# Reshaping a minibinder against a CheY-like receiver domain

The target is a CheY chemotaxis protein, or CheY-like receiver domain, from Atopomonas. The binder is a 65-residue miniprotein. Every structure and binding outcome described here comes from prediction, and none has been measured.

Target sequence: MSPTMRHFVLIEDNPLDIDLIQRAFARLGQAQALQVVASCSQARQLFAQWQNQEALPALILLDINLHGESGLDLLEELRAQPLTEHIPVVVLSSSQEHCDIKRAYRSGVNAYLQKPMEFAELRSLLAEIASFWGQHNITCH

Starting binder sequence: MTLEEIKRAAEPFSVFSRPVLEKAEEKLEKGIDLDELEFEKGKRRFIIVKYKGRVSVILLRKKSQ

Modelled complex:
Amino acid sequence: MSPTMRHFVLIEDNPLDIDLIQRAFARLGQAQALQVVASCSQARQLFAQWQNQEALPALILLDINLHGESGLDLLEELRAQPLTEHIPVVVLSSSQEHCDIKRAYRSGVNAYLQKPMEFAELRSLLAEIASFWGQHNITCH
Amino acid sequence: MTLEEIKRAAEPFSVFSRPVLEKAEEKLEKGIDLDELEFEKGKRRFIIVKYKGRVSVILLRKKSQ
Repeated sequence: MSPTMRHFVLIEDNPLDIDLIQRAFARLGQAQALQVVASCSQARQLFAQWQNQEALPALILLDINLHGESGLDLLEELRAQPLTEHIPVVVLSSSQEHCDIKRAYRSGVNAYLQKPMEFAELRSLLAEIASFWGQHNITCH
Repeated sequence: MTLEEIKRAAEPFSVFSRPVLEKAEEKLEKGIDLDELEFEKGKRRFIIVKYKGRVSVILLRKKSQ
């Protein structure tokens, strides 16, 4: 099997943002690499499945605004478990609020990205992210 | 933060360039103990922050762009 692409998880409950990100991945030829998880409940079910020896994603794209709950709670859960503590997590957010940004990096996010206003910029940003983590061979700690 | 930590954090993003590294190196040579570095490139504003041994990248829109 080619090592060029691994799967990505998007945790996002906004249908418009899901559609835009799916379209961006499709334009990159990577639509089948993206697993969409539309709620915190579904995300926690997926995390539990990983504990049962399922393949881990190469990257989690995480929206902090998940209808009635903060996505940063999920980040903290991922970092608290040895199996998942090293999975790269990139937060996507419309927020520039200092408290959100501060909580994110204090909780161990790899990157906090303010959502671009234009689709072309979103696609470009996702291409960089997918290229780096999807073909990742240079992680040294 | 060391220069190598900054290089590693910026690598996933097209901000990795000589001017960014030169700015970071200048501050480190002045003995400034950096937990946070901020710079701009293109339409983006980057903040690289180290907290409890972890380096994170914060990427925001440049307001004037």

The site centres on the target strand running from A111 to Q114. On one side lies a helix bearing I101, Y105 and R106, and on the other a helix bearing E121, L125, E128, F132 and W133. The starting binder lays its third strand along the target strand, with backbone hydrogen bonds from V57 and L59. Its second strand reaches the Y105 helix, while residues 11 to 14 meet the other helix.

Each trial makes one or more replacements in the best binder so far, called the reference, and is judged against it.

## The third strand, the first loop and their surroundings

Trial 1 makes the replacement K62R in the binder loop after the third strand, where the lysine has no lasting contact with the target. Predicted binding stays about where it was. The arginine finds no partner either, and keeping the same charge at an unengaged position probably changes little. The starting design remains the reference.

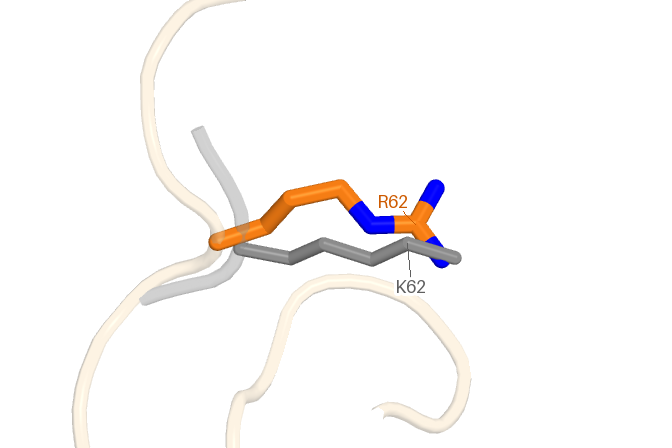
K62R in close-up, with no target residue near enough to draw; close-ups show the old side chain in gray, the new one in orange and target residues in blue. Each close-up shows one of several predicted models, with close polar atoms joined by dashes; the description keeps to bonds found in a majority of the models.

Trial 2 combines P12I/L59P. Binder P12 rests against target F132 and W133, while L59 forms backbone hydrogen bonds with target Y112 and Q114 and leans on L113. With this pair present, predicted binding is greatly diminished, and no reliable bound arrangement emerges. Proline lacks the amide hydrogen that a strand uses to pair with its neighbour, so L59P is a likely cause, although its effect cannot be separated from that of P12I.

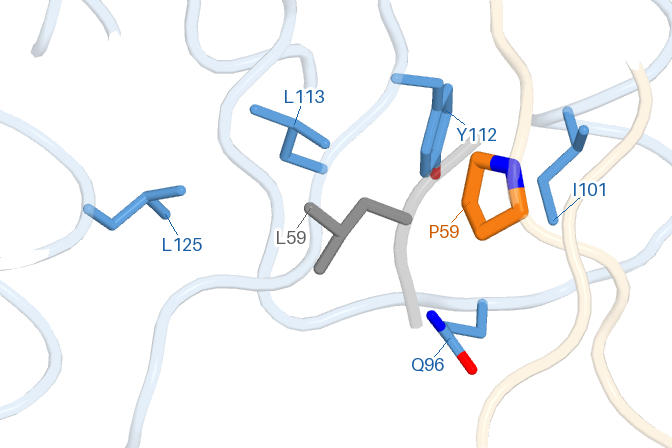
L59P with target Q96, I101, Y112, L113 and L125.

Trial 3 tests S17R in the binder's second helix, where the serine makes no consistent contact with the target. The replacement appears beneficial to predicted binding, and this variant becomes the reference. The arginine has no steady target partner either, so the contacts do not explain the gain. An effect on the binder's own helix is one possibility.

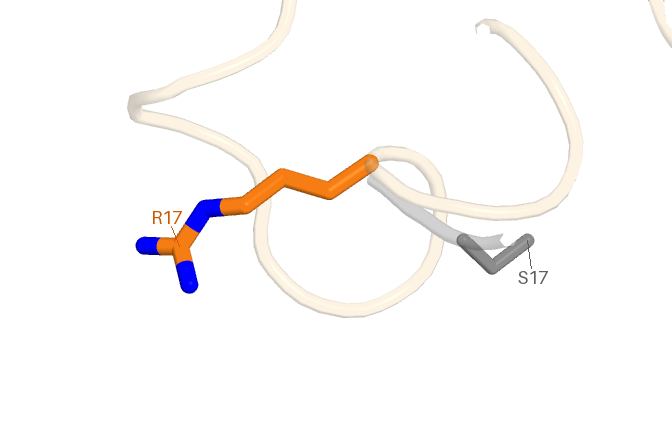
S17R, with no target residue close enough to be drawn.

Trial 4 introduces P12Q/F13K in the binder's first loop. P12 sits against target F132 and W133, and F13 against L113 and L125. Together the replacements are predicted to render the binder far less potent at binding, and the model cannot place it with confidence. Both put polar groups against a hydrophobic surface, where shedding water would be costly, especially for a charged lysine. Either or both could be responsible.

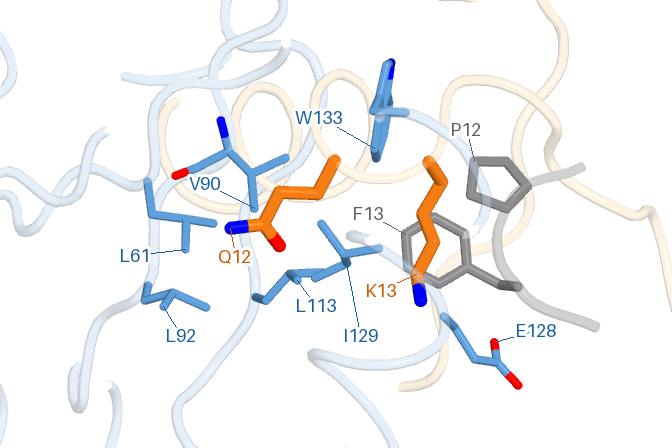
P12Q/F13K laid onto the earlier design's pose, with target L61, V90, L92, L113, E128, I129 and W133.

Trial 5 pairs E11R/L59E. Binder E11 lies against target F132, and L59 pairs with the target strand while touching L113. Predicted binding goes down sharply, again without a dependable pose. Glutamate can still make backbone hydrogen bonds, but it would bring a negative charge to the nonpolar surface of L113. That is a plausible explanation, though the charge reversal at position 11 may also contribute.

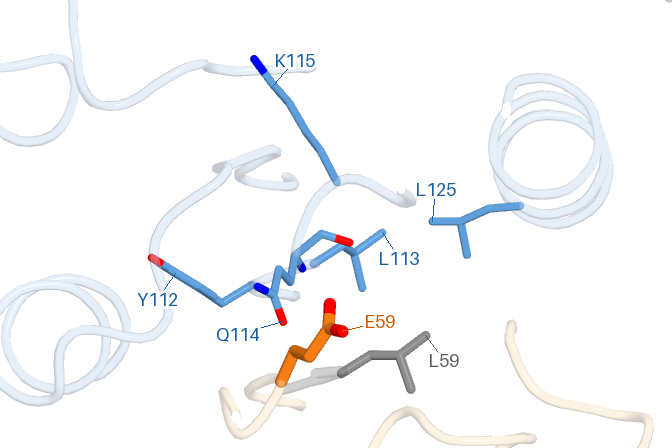
L59E laid onto the earlier design's pose, with target Y112, L113, Q114, K115 and L125.

## The second strand and the rim of the site

Trial 6 makes R44Y in the binder's second strand, where the arginine only grazes target E121. In the presence of the tyrosine, modelled binding appears much weaker. Y44 does form a hydrogen bond with E121. Elsewhere, binder F13 gains contact with target A111 and R54 bonds to the backbone of G108, while I58 loses touch with Y105. Removing a positive charge near a glutamate, or loosening the contact at Y105, may outweigh these gains. A new hydrogen bond does not guarantee a better design.

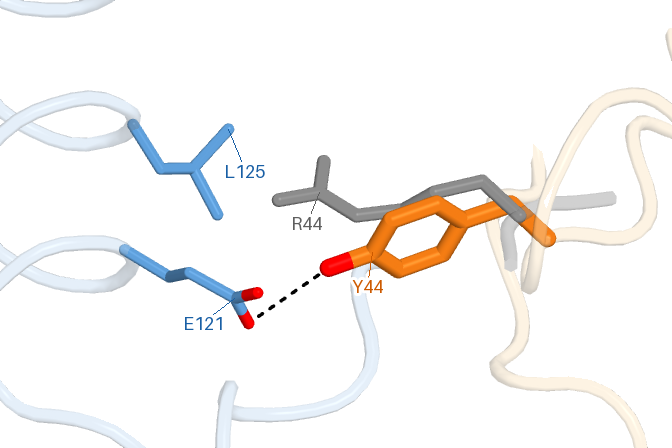
R44Y with target E121 and L125.

Trial 7 tries Y51L, replacing a binder tyrosine that lies against target Y105 and R106. The replacement appears detrimental to predicted binding. Leucine touches the same residues, and binder R54 gains a hydrogen bond to the backbone of target E85. A branched side chain may fit this surface less well than a flat ring, but the contacts alone do not account for the loss.

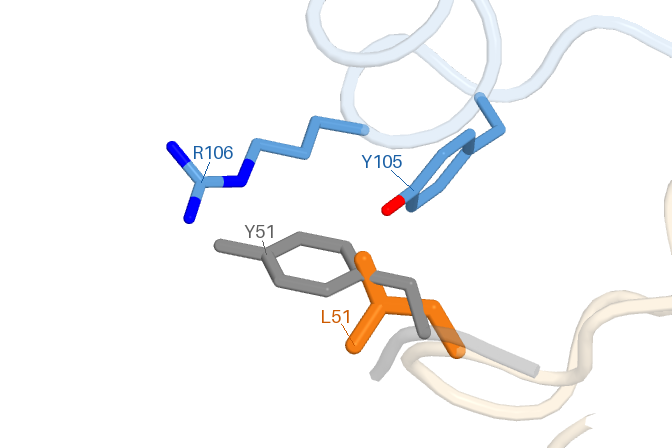
Y51L with target Y105 and R106.

Trial 8 makes K63R near the binder's C-terminus, where the lysine brushes target Q96. It renders the binder neither more nor less potent in the prediction. The arginine settles more fully against Q96, but such a contact on the polar rim is probably worth little. The reference still carries only S17R.

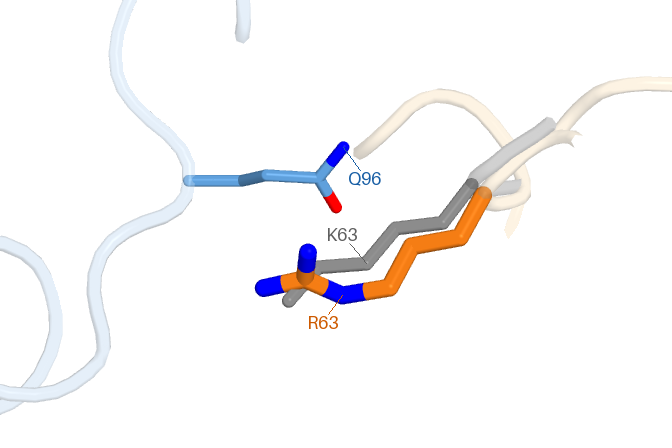
K63R with target Q96.

Trial 9 combines R45E/V55D. Binder R45 has marginal contact with target Q96, and V55 with V109 and N110. Predicted binding falls steeply, and no convincing complex is found. Such light contacts hardly explain so large a loss. Aspartate is much less suited to a strand than valine, and both replacements make the binder's sheet more negative, so its fold or its approach to the target may suffer. Neither replacement is tested alone.

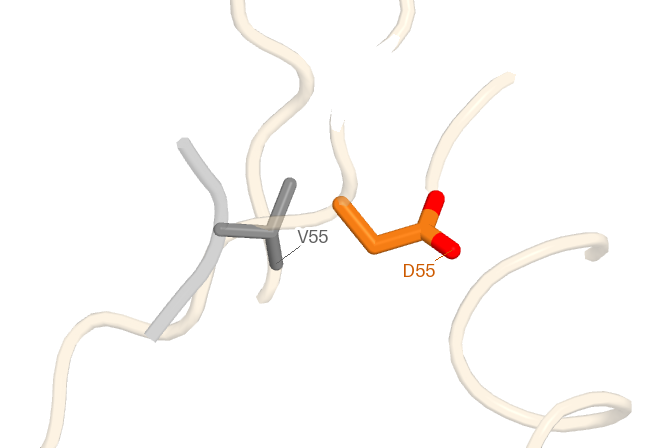
V55D laid onto the earlier design's pose, with no target residue close enough to be drawn.

Trial 10 returns to binder Y51 and its contacts with target Y105 and R106, this time with Y51G. Computed binding appears essentially unaffected, and the reference is kept. Glycine only skims Y105, but neighbouring K52 now makes a backbone hydrogen bond with that residue. Binder R54 also bonds to the backbone of G108, and F13 reaches A111. The ring is therefore dispensable in the model. Glycine may allow a compensating backbone adjustment that leucine does not.

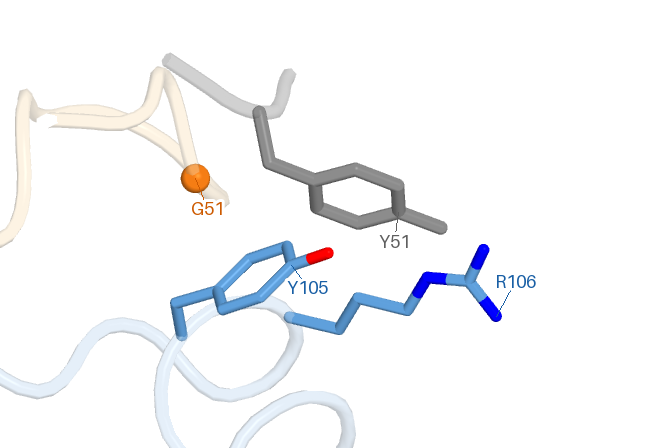
Y51G with target Y105 and R106.

## The second helix and the margins of the interface

Trial 11 introduces V20A/K62R. Binder V20, in the second helix, has no regular contact with the target, and K62 in the present reference just reaches Q96. The pair appears beneficial to predicted binding, and the new reference is S17R/V20A/K62R. Neither new side chain engages the target steadily. However, binder K43 gains a salt bridge with target E118, while L60 and R61 lose their contacts with Q96, which suggests a small shift in how the binder sits.

K62R made little difference in trial 1, which points toward V20A, and alanine does favor helices more than valine. That earlier test lacked S17R, though, so the credit stays with the pair.

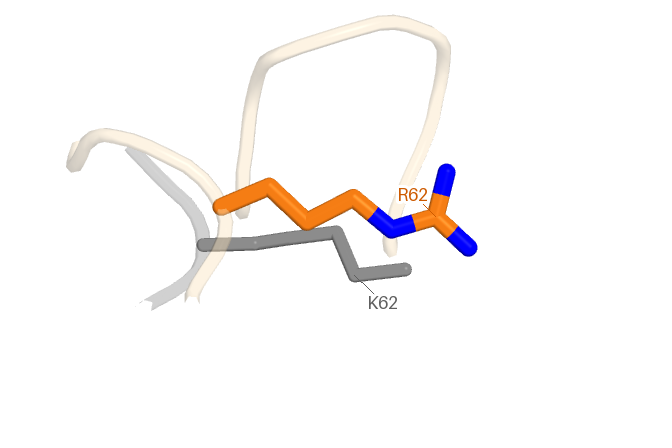
K62R, with no target residue near enough to be shown.

Trial 12 repeats R44Y on the new reference, in which binder R44 forms a salt bridge with target E121. This time the replacement leaves the binder about equally potent in the prediction, and it is not adopted. The tyrosine has little contact with E121, but binder K43 moves its salt bridge from E118 to E121. F13 also gains contact with target L125, and L60 with Q96. The lysine may be covering for the missing arginine. Set beside trial 6, this shows that one replacement can fare very differently on different backgrounds.

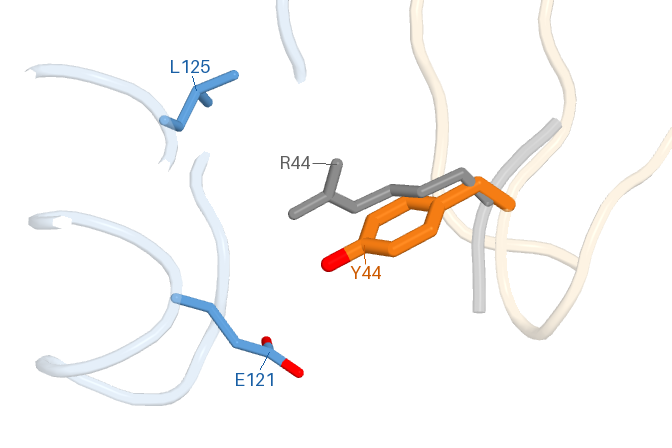
R44Y in trial 12, with target E121 and L125.

Trial 13 makes R18K in the binder's second helix, at a position with no sustained target contact. Predicted binding stays put. The lysine also remains clear of the target, and because it preserves both the charge and a liking for helices, it probably disturbs little.

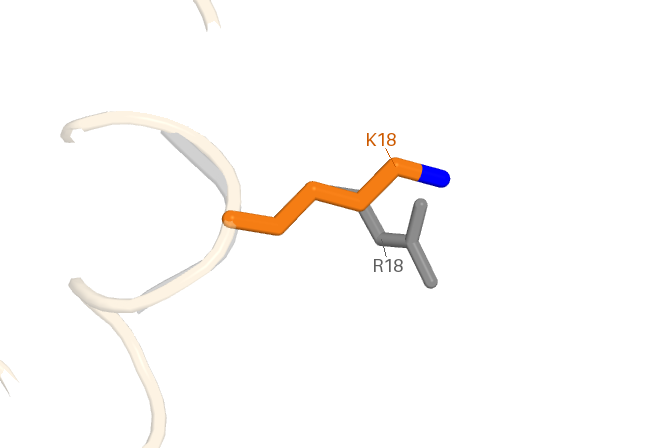
R18K, with no target residue close enough to be drawn.

## In and around the strand pairing

Trial 14 combines P12W/V57M. Binder P12 nestles against target F132 and W133, while V57 makes backbone hydrogen bonds with N110 and Y112 and touches A111. With both replacements present, predicted binding is strongly diminished. The tryptophan keeps the proline's partners and adds N110 and A111. The methionine retains the backbone bonds but loses A111. Binder F13 gains contact with L125, and the K43 salt bridge with E118 disappears.

The larger side chains may crowd the interface, and losing proline's rigidity or valine's preference for strands could add to the cost. Their shares cannot be separated, but touching more of the target evidently need not mean fitting it better.

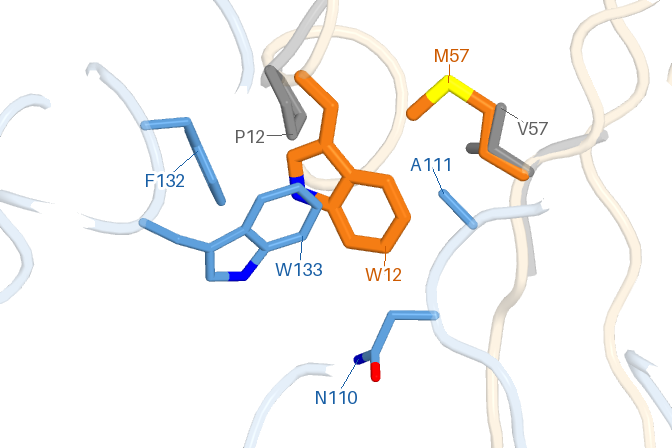
P12W/V57M with target N110, A111, F132 and W133.

Trial 15 tests R54G/L59Y. Binder R54 rests on target G108, close to the like charge of R79. L59 bonds to the backbone of Y112 and Q114 and touches L113 and L125. The pair appears highly detrimental to predicted binding. Glycine removes the possible repulsion but also gives up contact with the target. Tyrosine keeps the leucine's contacts and adds a hydrogen bond to E121, while binder K43 loses its bridge to E118. The ring may be too bulky for this spot, or glycine may loosen the strand, and the trial cannot tell these apart.

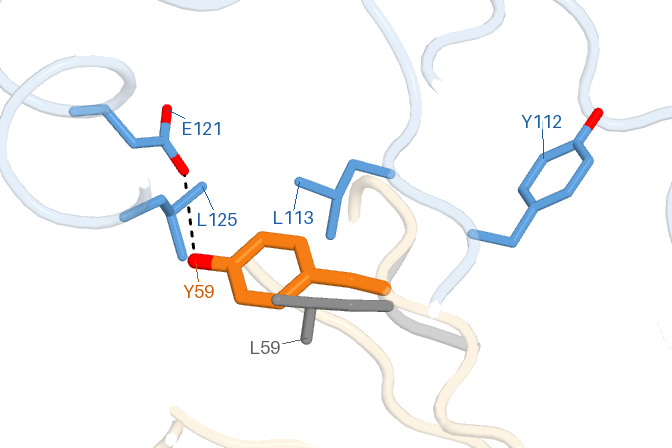
L59Y with target Y112, L113, E121 and L125.

Trial 16 makes P19A in the binder's second helix, where the proline has no persistent contact with the target. The replacement is predicted to render the binder less potent at binding. Alanine makes no steady contact either, yet K43 loses its salt bridge with target E118, while F13 gains contact with L125 and L60 with Q96. The proline may help shape the helix and so position the binder, though the contacts give no direct explanation.

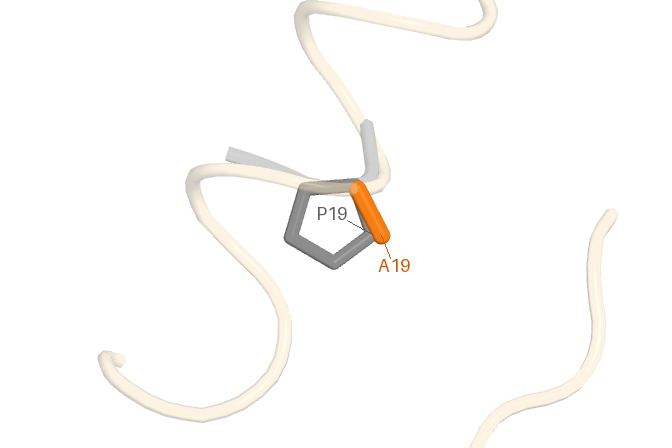
P19A, with no target residue near enough to be drawn.

## The interface as a whole

The best design is the reference from trial 11, carrying S17R/V20A/K62R. Its predicted binding is far better than that of the starting design, and its interface is modelled with confidence, even though none of the three new side chains steadily touches the target.

Final binder sequence: MTLEEIKRAAEPFSVFRRPALEKAEEKLEKGIDLDELEFEKGKRRFIIVKYKGRVSVILLRRKSQ

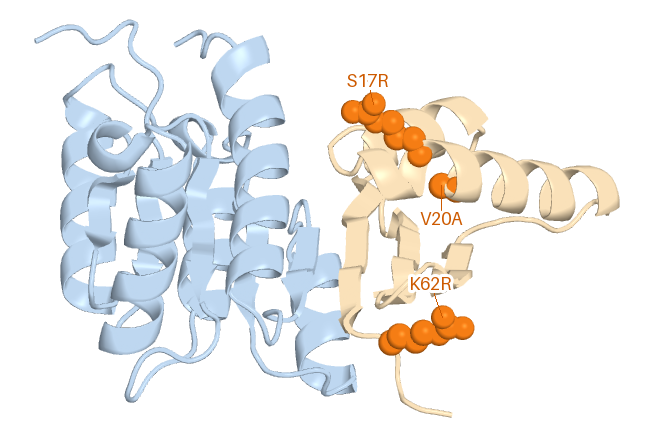
The whole final complex, with the target in pale blue, the binder in pale orange and the side chains that differ from the start as orange spheres.

The predictions favor a binder that pairs a regular strand with target N110, Y112 and Q114. Binder V57 and L59 supply backbone bonds and modest hydrophobic side chains that cover A111, L113 and L125, with S56 and R61 adding hydrogen bonds at either end. I58 and L60 present nonpolar side chains to I101 and Y112, and V49 and I58 meet Y105. At position 51, tyrosine and glycine are both tolerated, whereas leucine fares worse.

Toward the other helix, the favored design keeps compact P12 against target F132 and W133, aromatic F13 against L113 and I129, and S14 hydrogen bonded to E128. Positive side chains at binder positions 43 and 44 complement target E118 and E121, although the need for R44 depends on the background.

The predictions argue against proline, a charge or a large ring at position 59, polar residues at 12 and 13, extra bulk at 12 and 57, and acids at 45 and 55, with the caution that all of these were tested in pairs. Away from the target, they favor R17, P19 and, in company with R62, A20, so residues that may shape the binder deserve attention alongside those that make contact.